# Side-chain swaps in a minibinder against Bacillus subtilis beta-glucanase

The starting design was an 82-residue minibinder of three helices, modelled with helix 3 lying along the cleft of Bacillus subtilis beta-glucanase.

Target sequence: QTGGSFFDPFNGYNSGFWQKADGYSNGNMFNCTWRANNVSMTSLGEMRLALTSPAYNKFDCGENRSVQTYGYGLYEVRMKPAKNTGIVSSFFTYTGPTDGTPWDEIDIEFLGKDTTKVQFNYYTNGAGNHEKIVDLGFDAANAYHTYAFDWQPNSIKWYVDGQLKHTATNQIPTTPGKIMMNLWNGTGVDEWLGSYNGVNPLYAHYDWVRYTKK

Starting binder sequence: DRMQELMDQINRYMVGKTEEDHQEFLRIFFEILALVKAQEGNTDEEAVRERQRQYDQLDNMFRIFMKYANRQRAIRAGIPVQ

Computed backbone of the complex, before any changes:
């Protein structure tokens, strides 16, 4: 059973729809522990993911994921990623071995080392090599913009502020996944993310999420 | 216990750079997953909640590991990476 169309303006946290990661880290590479408190709603009606430091050289971070899985359709997010070397802000769909499915994933990811770019990507049954880096023409961390992907049986199309930026037509995912958003810092992956320098707090902000089943 | 031993082992391979490292990560990952799935007969509320947390943790371990592994393969093949 996959979820239907929805619009969440983040005017409050809907715990029947979303769940927060809390009380664990994902192992080496992830230099933080997921905390429910690092997923919050602001007085401006935004979901905010936080990277914070509760003690010297210890970090907490935020992840929000949908309870239901979602299939083909238009996925839209209005967001501002965090800007800093060594971190990642994201909006993606995921399913994989823990669900007993092929690994299928569709991504919008921001590397905080350069928020003038966004990476689009996808995986189908574990097959990757579909990365597309797009120069935005603006710094995504400075203002809200709307990012989207339209997932159909034979294509994925990504949009920035309503403009088509990338179309994929090869080996398109078929398996519904959960919608996920996270903010985290890395360790041991400096050549990829840049070296995280301890700056905190850092925030990724999400104004709203919309899914239109098609 | 066995679960904790495997979790300690797999951390050594999360940022592995060789194909041997990547294969060892996958072997350990699926052993952990099998151990978690073997506990699904336990319907105690705390056990169910802990199992779900373990699954959620494994999701990110797998996806990020695999993304990093693919990046390392591209570097070895001389394919440009970001």
């Amino acid at each position: 059973q996959t979820g239907g169309s929805f619009f969440d303006p983040f005017n409050g946290y809907n715990s029947g729809f979303w769940q927060k990661a809390d009380g664990y880290s994902n192992g080496n590479m992830f230099n933080c522990t997921w905390r429910a408190n690092n997923v919050s709603m602001t007085s401006l009606g935004e979901m905010r993911l936080a990277l914070t430091s509760p003690a010297y050289n210890k970090f907490d971070c935020g992840e929000n994921r949908s309870v239901q899985t979602y299939g083909y359709g238009l996925y839209e997010v209005r967001m501002k990623p965090a800007k800093n070397t060594g971190i990642v802000s994201s909006f993606f769909t995921y399913t994989g071995p823990t669900d007993g499915t092929p690994w299928d994933e569709i991504d919008i990811e921001f590397l905080g080392k350069d928020t003038t770019k966004v990476q689009f990507n996808y995986y189908t049954n574990g097959a990757g090599n579909h990365e597309k880096i797009v120069d935005l023409g603006f710094d995504a961390a400075n203002a809200y913009h709307t990012y989207a992907f339209d997932w159909q049986p034979n294509s994925i199309k990504w949009y920035v502020d309503g403009q088509l930026k990338h179309t994929a037509t090869n080996q398109i995912p078929t398996t519904p996944g959960k919608i996920m958003m996270n903010l985290w810092n890395g360790t041991g992956v400096d050549e990829w993310l840049g070296s995280y320098n301890g700056v905190n707090p850092l925030y990724a902000h999400y104004d709203w999420v919309r899914y239109t089943k098609k | 216990d066995r679960m904790q031993e495997l979790m300690d082992q797999i951390n050594r391979y999360m940022v592995g750079k060789t194909e041997e490292d990547h294969q060892e990560f996958l072997r350990i990952f699926f052993e952990i997953l099998a151990l978690v799935k073997a506990q699904e007969g336990n319907t105690d509320e705390e056990a169910v909640r802990e199992r779900q947390r373990q699954y959620d943790q494994l999701d990110n371990m797998f996806r990020i590991f695999m993304k990093y592994a693919n990046r390392q393969r591209a570097i070895r093949a001389g394919i440009p990476v970001q």

Binder R63 and K67 reached an acidic cluster formed by target E105, D107 and E109, while binder I64 settled among target M29, F30, W184 and W192. Helix 1 leaned on target N28 and M29, and helix 2 covered target P97 and T98. All structures and changes in binding came from computation, not experiment.

Each design was compared with the template, meaning the best design up to that point. Residues belong to the binder unless labelled as the target's.

## Helix 3 in the cleft

D56F/N70Q came out ahead of the starting design in the prediction and became the template. D56 had formed a salt bridge with target R65 and a hydrogen bond with target Q19, whereas F56 laid its ring against both. Farther along helix 3, Q70 brushed target G128 and N129 as well as Y123. Either swap could have supplied the gain.

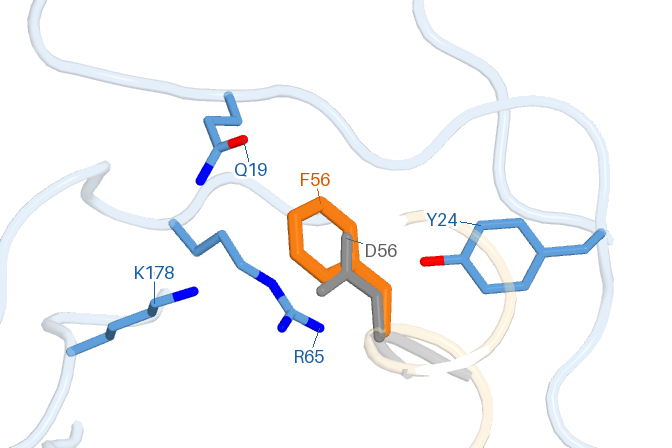
D56F near target Q19, Y24, R65 and K178, with the old side chain gray, the new one orange and target residues blue. Throughout, dashed lines are the polar contacts of just the one model drawn; only those that persist from model to model count as bonds in the text.

D59A was predicted to be harmless but brought no gain, so the template stood. Alanine still touched target Y94 but gave up a salt bridge to target R65 and a hydrogen bond to target T98, suggesting that these bonds added little net benefit.

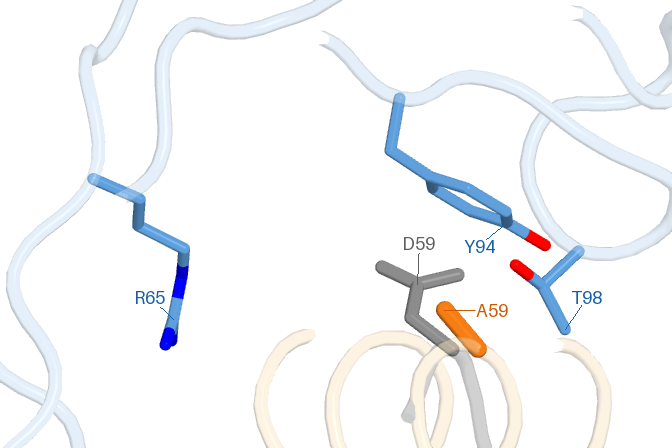
D59A with target R65, Y94 and T98.

R63K produced a large predicted loss and was dropped. Arginine had paired with target E105, D107 and E109; lysine carried the same charge but missed D107. The broad guanidinium group probably spanned the acidic cluster better than a single amine could.

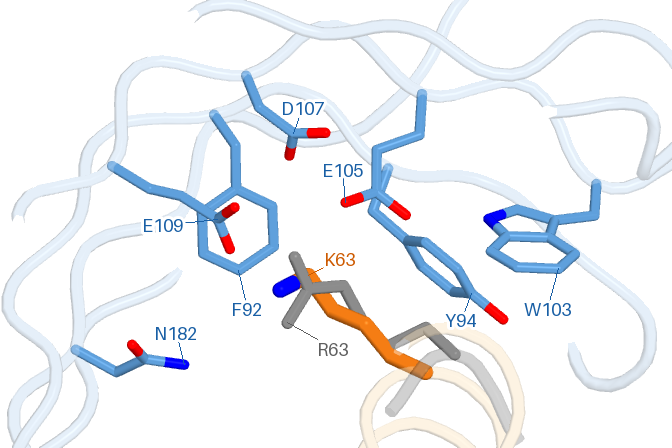
R63K among target F92, Y94, E105, D107 and E109.

## Helix 1 and the adjoining cleft

V15E, in helix 1, scored level with the template and was not kept. Valine had rested on target M29, while glutamate only grazed target G188. That hydrophobic contact appeared dispensable, although new contacts from Q57 and N60 may have compensated.

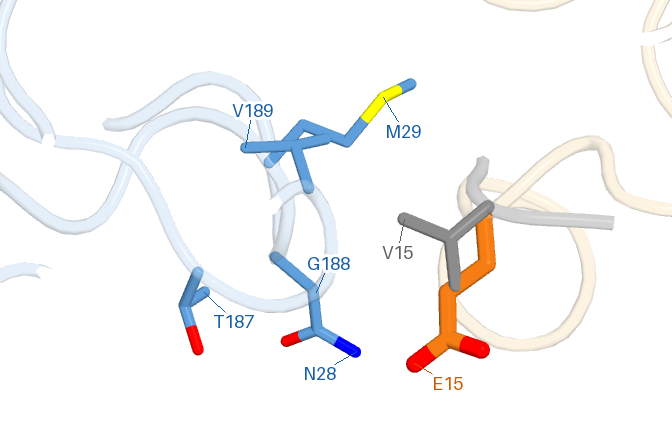
V15E beside target N28, M29 and G188.

N11S/F56Y/N60Y/F62Y scored far below the template and was discarded. The binder could not be placed reliably, leaving no new contacts to interpret. N11 had hydrogen-bonded to target N28 and N60 to target E63, while both phenylalanines had lain against the target. Crowding by tyrosine at position 60 was one possible cause, but no swap was isolated.

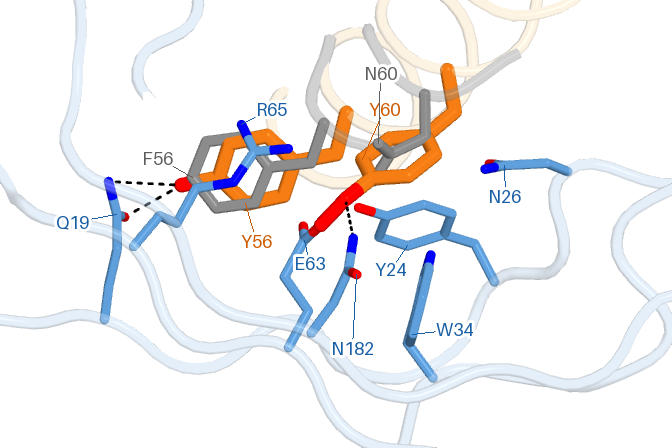
N60Y and F56Y with target Q19, Y24, N26, E63 and R65.

N11Q was predicted to be helpful and entered the template. Glutamine preserved the hydrogen bond from its own backbone to target N28, added one to that residue's backbone, and touched target G27. Its extra methylene probably brought the amide within reach of the loop.

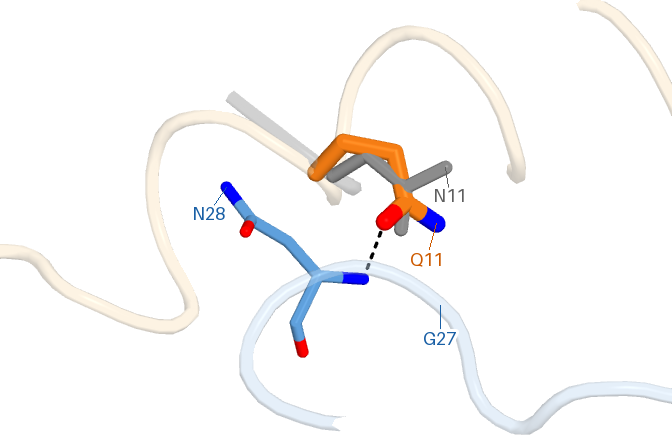
N11Q beside target G27 and N28.

## Helix 2 and positions outside the interface

I10T/F30Y/V48A/A77N made no appreciable difference in the prediction and was set aside. Y30 in helix 2 covered target P97 as phenylalanine had, and the other swapped positions had no stable contact before or after. Elsewhere, Q70 gained a hydrogen bond to the backbone of target G128, while M14 left target N28 and M29.

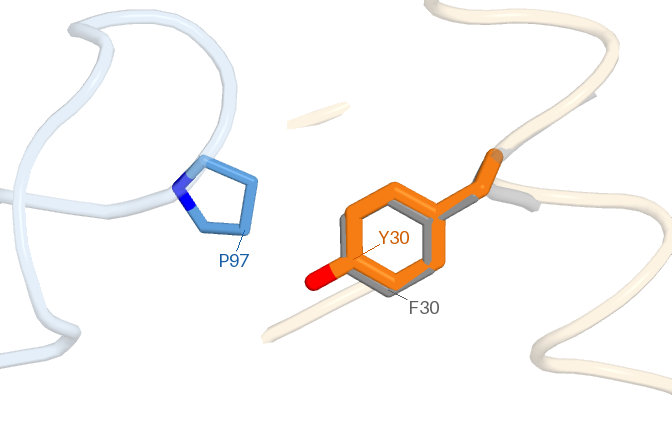
F30Y beside target P97.

G16S/F30Y/L35E/V48A scored above the template and replaced it. Of these positions, only 30 touched the target, again at P97. Helix 1 traded contacts: M7 met target N26 and G27 and I10 met target N28, while Q11 lost its earlier interactions. The contacts did not clearly explain the gain. Since F30Y/V48A also appeared in the preceding design, the difference might have come from adding G16S/L35E or omitting I10T/A77N.

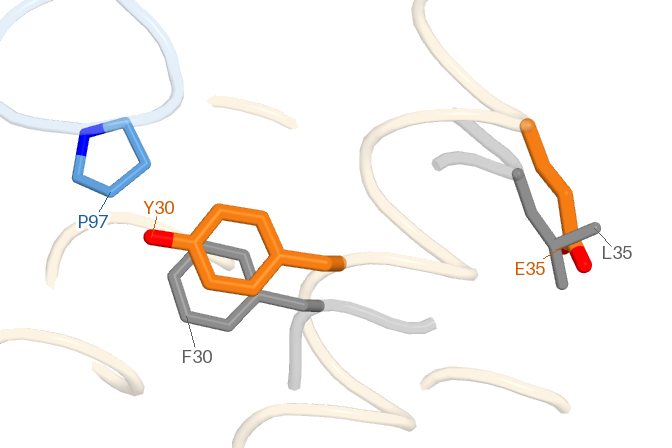
F30Y and L35E, shown with target P97.

F29L came out even in the prediction, and F29 stayed. Leucine took over the ring's contact with target P97, suggesting that a hydrophobic side chain sufficed here without being aromatic.

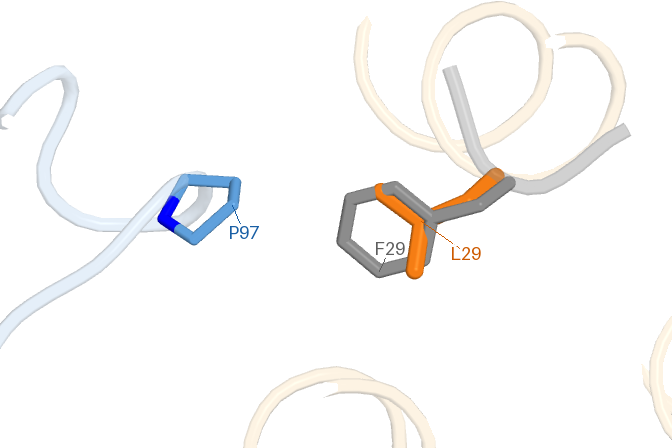
F29L beside target P97.

K37R gave neither a predicted gain nor a loss and was not adopted. Its hydrogen bond moved from the backbone of target T98 to that of P97. Either long, basic side chain seemed able to reach a carbonyl on this loop.

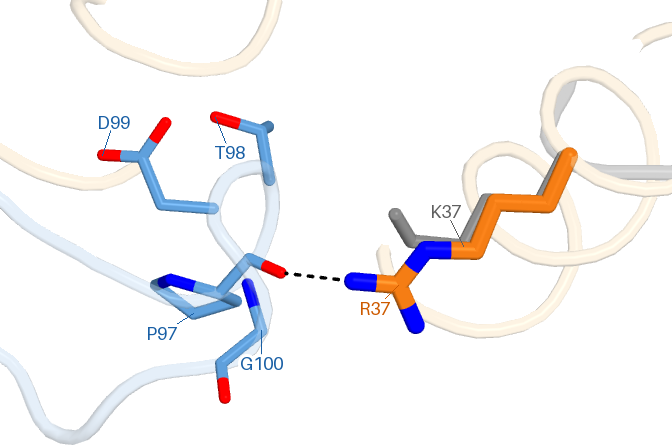
K37R near target P97, T98, D99 and G100.

## The walls and rims of the cleft

M14T/D59L/Q70Y/Q82H came out behind in the prediction and was dropped. M14 had spanned target N28, M29 and G188, whereas the shorter threonine only hydrogen-bonded to N28. L59 exchanged polar bonds to target R65 and T98 for contact with target M180. Y70 kept the bonds to the backbone of target G126 and G128 and added packing, including against target W103 and Y123, while terminal H82 stayed on target I133. Losses at 14 or 59 may have outweighed the additions, although D59A had suggested that aspartate's bonds were expendable.

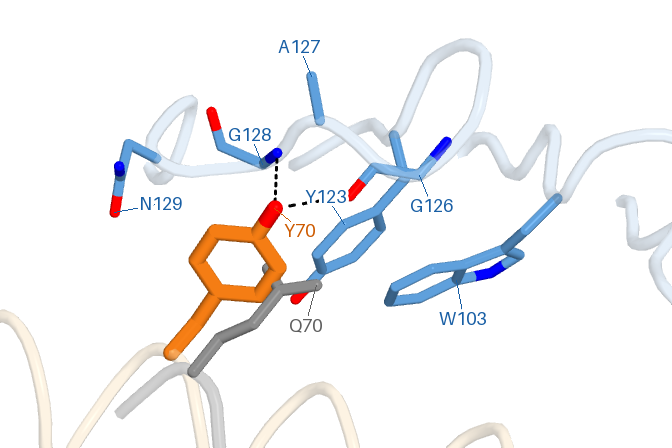
Q70Y with target W103, Y123 and G126 through N129.

M7I/Q70N was predicted to be harmful, leaving the template unchanged. I7 retained methionine's contacts with target N26 and G27 and added a backbone hydrogen bond to target N28. N70, however, lost glutamine's bonds to the backbone of target G126 and G128 and merely skimmed that loop. The shorter amide was the likelier cause, though it was not tested alone.

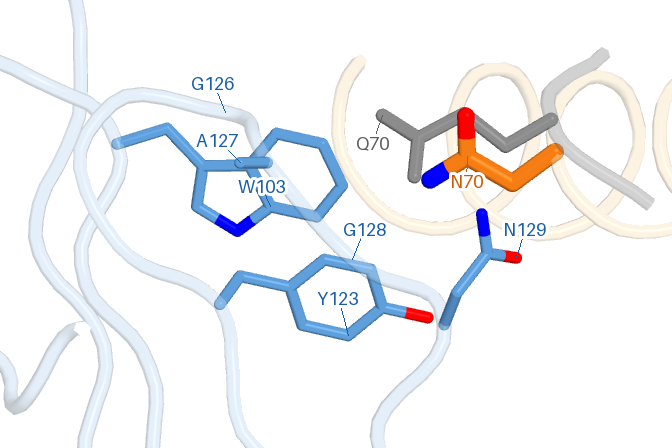
Q70N with target W103, Y123 and G126 through N129.

Y55H/M61Y scored below the template and was not carried forward. Both helix 3 positions kept their partners, target T98 and N26 respectively, so their own contacts did not explain the loss. Elsewhere, I10 and M14 parted from target N28 and K37 from target T98, possibly reflecting a shift in how the binder sat.

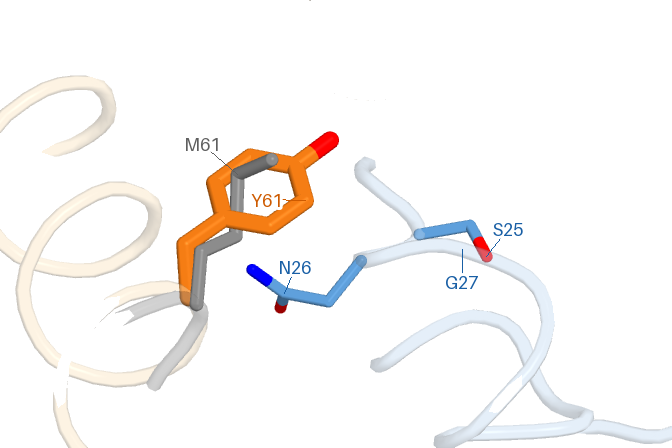
M61Y beside target S25, N26 and G27.

Y68V was predicted to be harmless, without displacing the template. Tyrosine had touched target M29 and V189; valine touched target M29 and W192. A small nonpolar side chain apparently served this hydrophobic rim about as well as a ring.

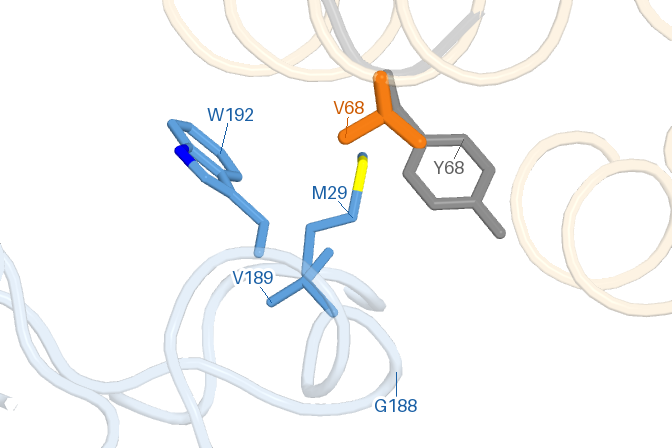
Y68V among target M29, G188, V189 and W192.

M7I/I10T/N60H/I64F scored about the same as the template, which was retained. H60 kept the hydrogen bond to target E63, and F64 met target M29, F30 and W184 as isoleucine had. I7 and T10 remained on the loop around target N28, although M14 lost its contacts. Preserving polar character at 60 and hydrophobic character at 64 may have allowed the larger residues to fit.

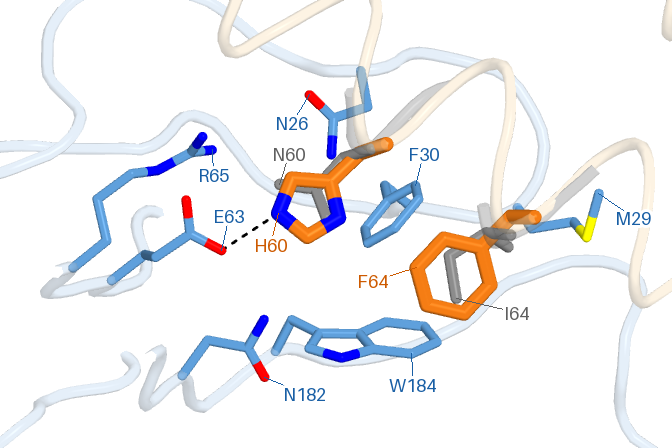
N60H and I64F with target N26, M29, F30, E63 and W184.

I75R left the prediction essentially unchanged and was not kept. Isoleucine, late in helix 3, had made no lasting target contact. Arginine only brushed target E191, probably too loosely for the opposite charges to matter.

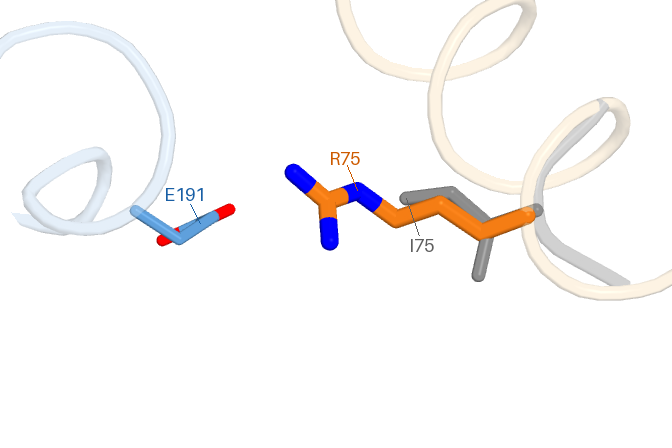
I75R near target E191.

## The interface as a whole

The best design was the template established by G16S/F30Y/L35E/V48A, which also carried D56F/N70Q and N11Q. It came out far ahead of the starting design in the prediction, with a confidently modelled interface.

Final binder sequence: DRMQELMDQIQRYMVSKTEEDHQEFLRIFYEILAEVKAQEGNTDEEAARERQRQYFQLDNMFRIFMKYAQRQRAIRAGIPVQ

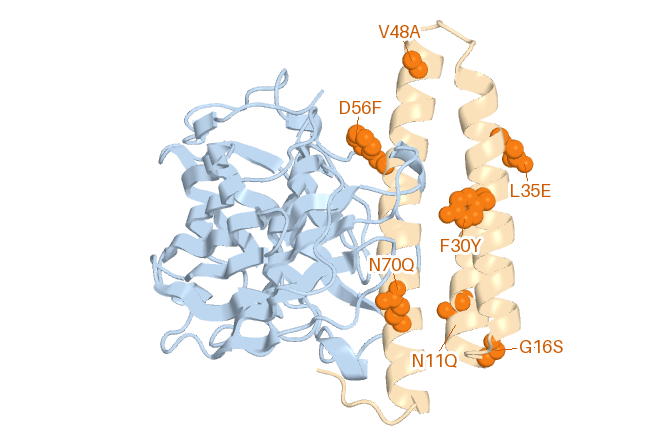
The final complex, with the target pale blue, the binder pale orange and side chains that differ from the start as orange spheres.

The predictions favored a helix that delivered R63 and K67 to the target's acidic cluster, with arginine strongly preferred at 63, even though its only salt bridge in the final model was to target E105. Around this pair, the best design placed F56 against target Q19, Y24 and R65, a hydrogen-bond donor at 60 beside target E63, and a hydrophobic residue at 64 against target M29, F30 and W184. Glutamine was preferred to asparagine at 11 and probably at 70, both facing target loops. On the flanks, nonpolar side chains covered target P97 and M29.

Positions 15, 29, 37, 59, 68 and 75 each tolerated the single swap tried. The predictions argued against lysine at 63 and, less certainly because the swaps came in groups, against shortening 14 or 70, combining H55 with Y61, or crowding several tyrosines into the middle of helix 3.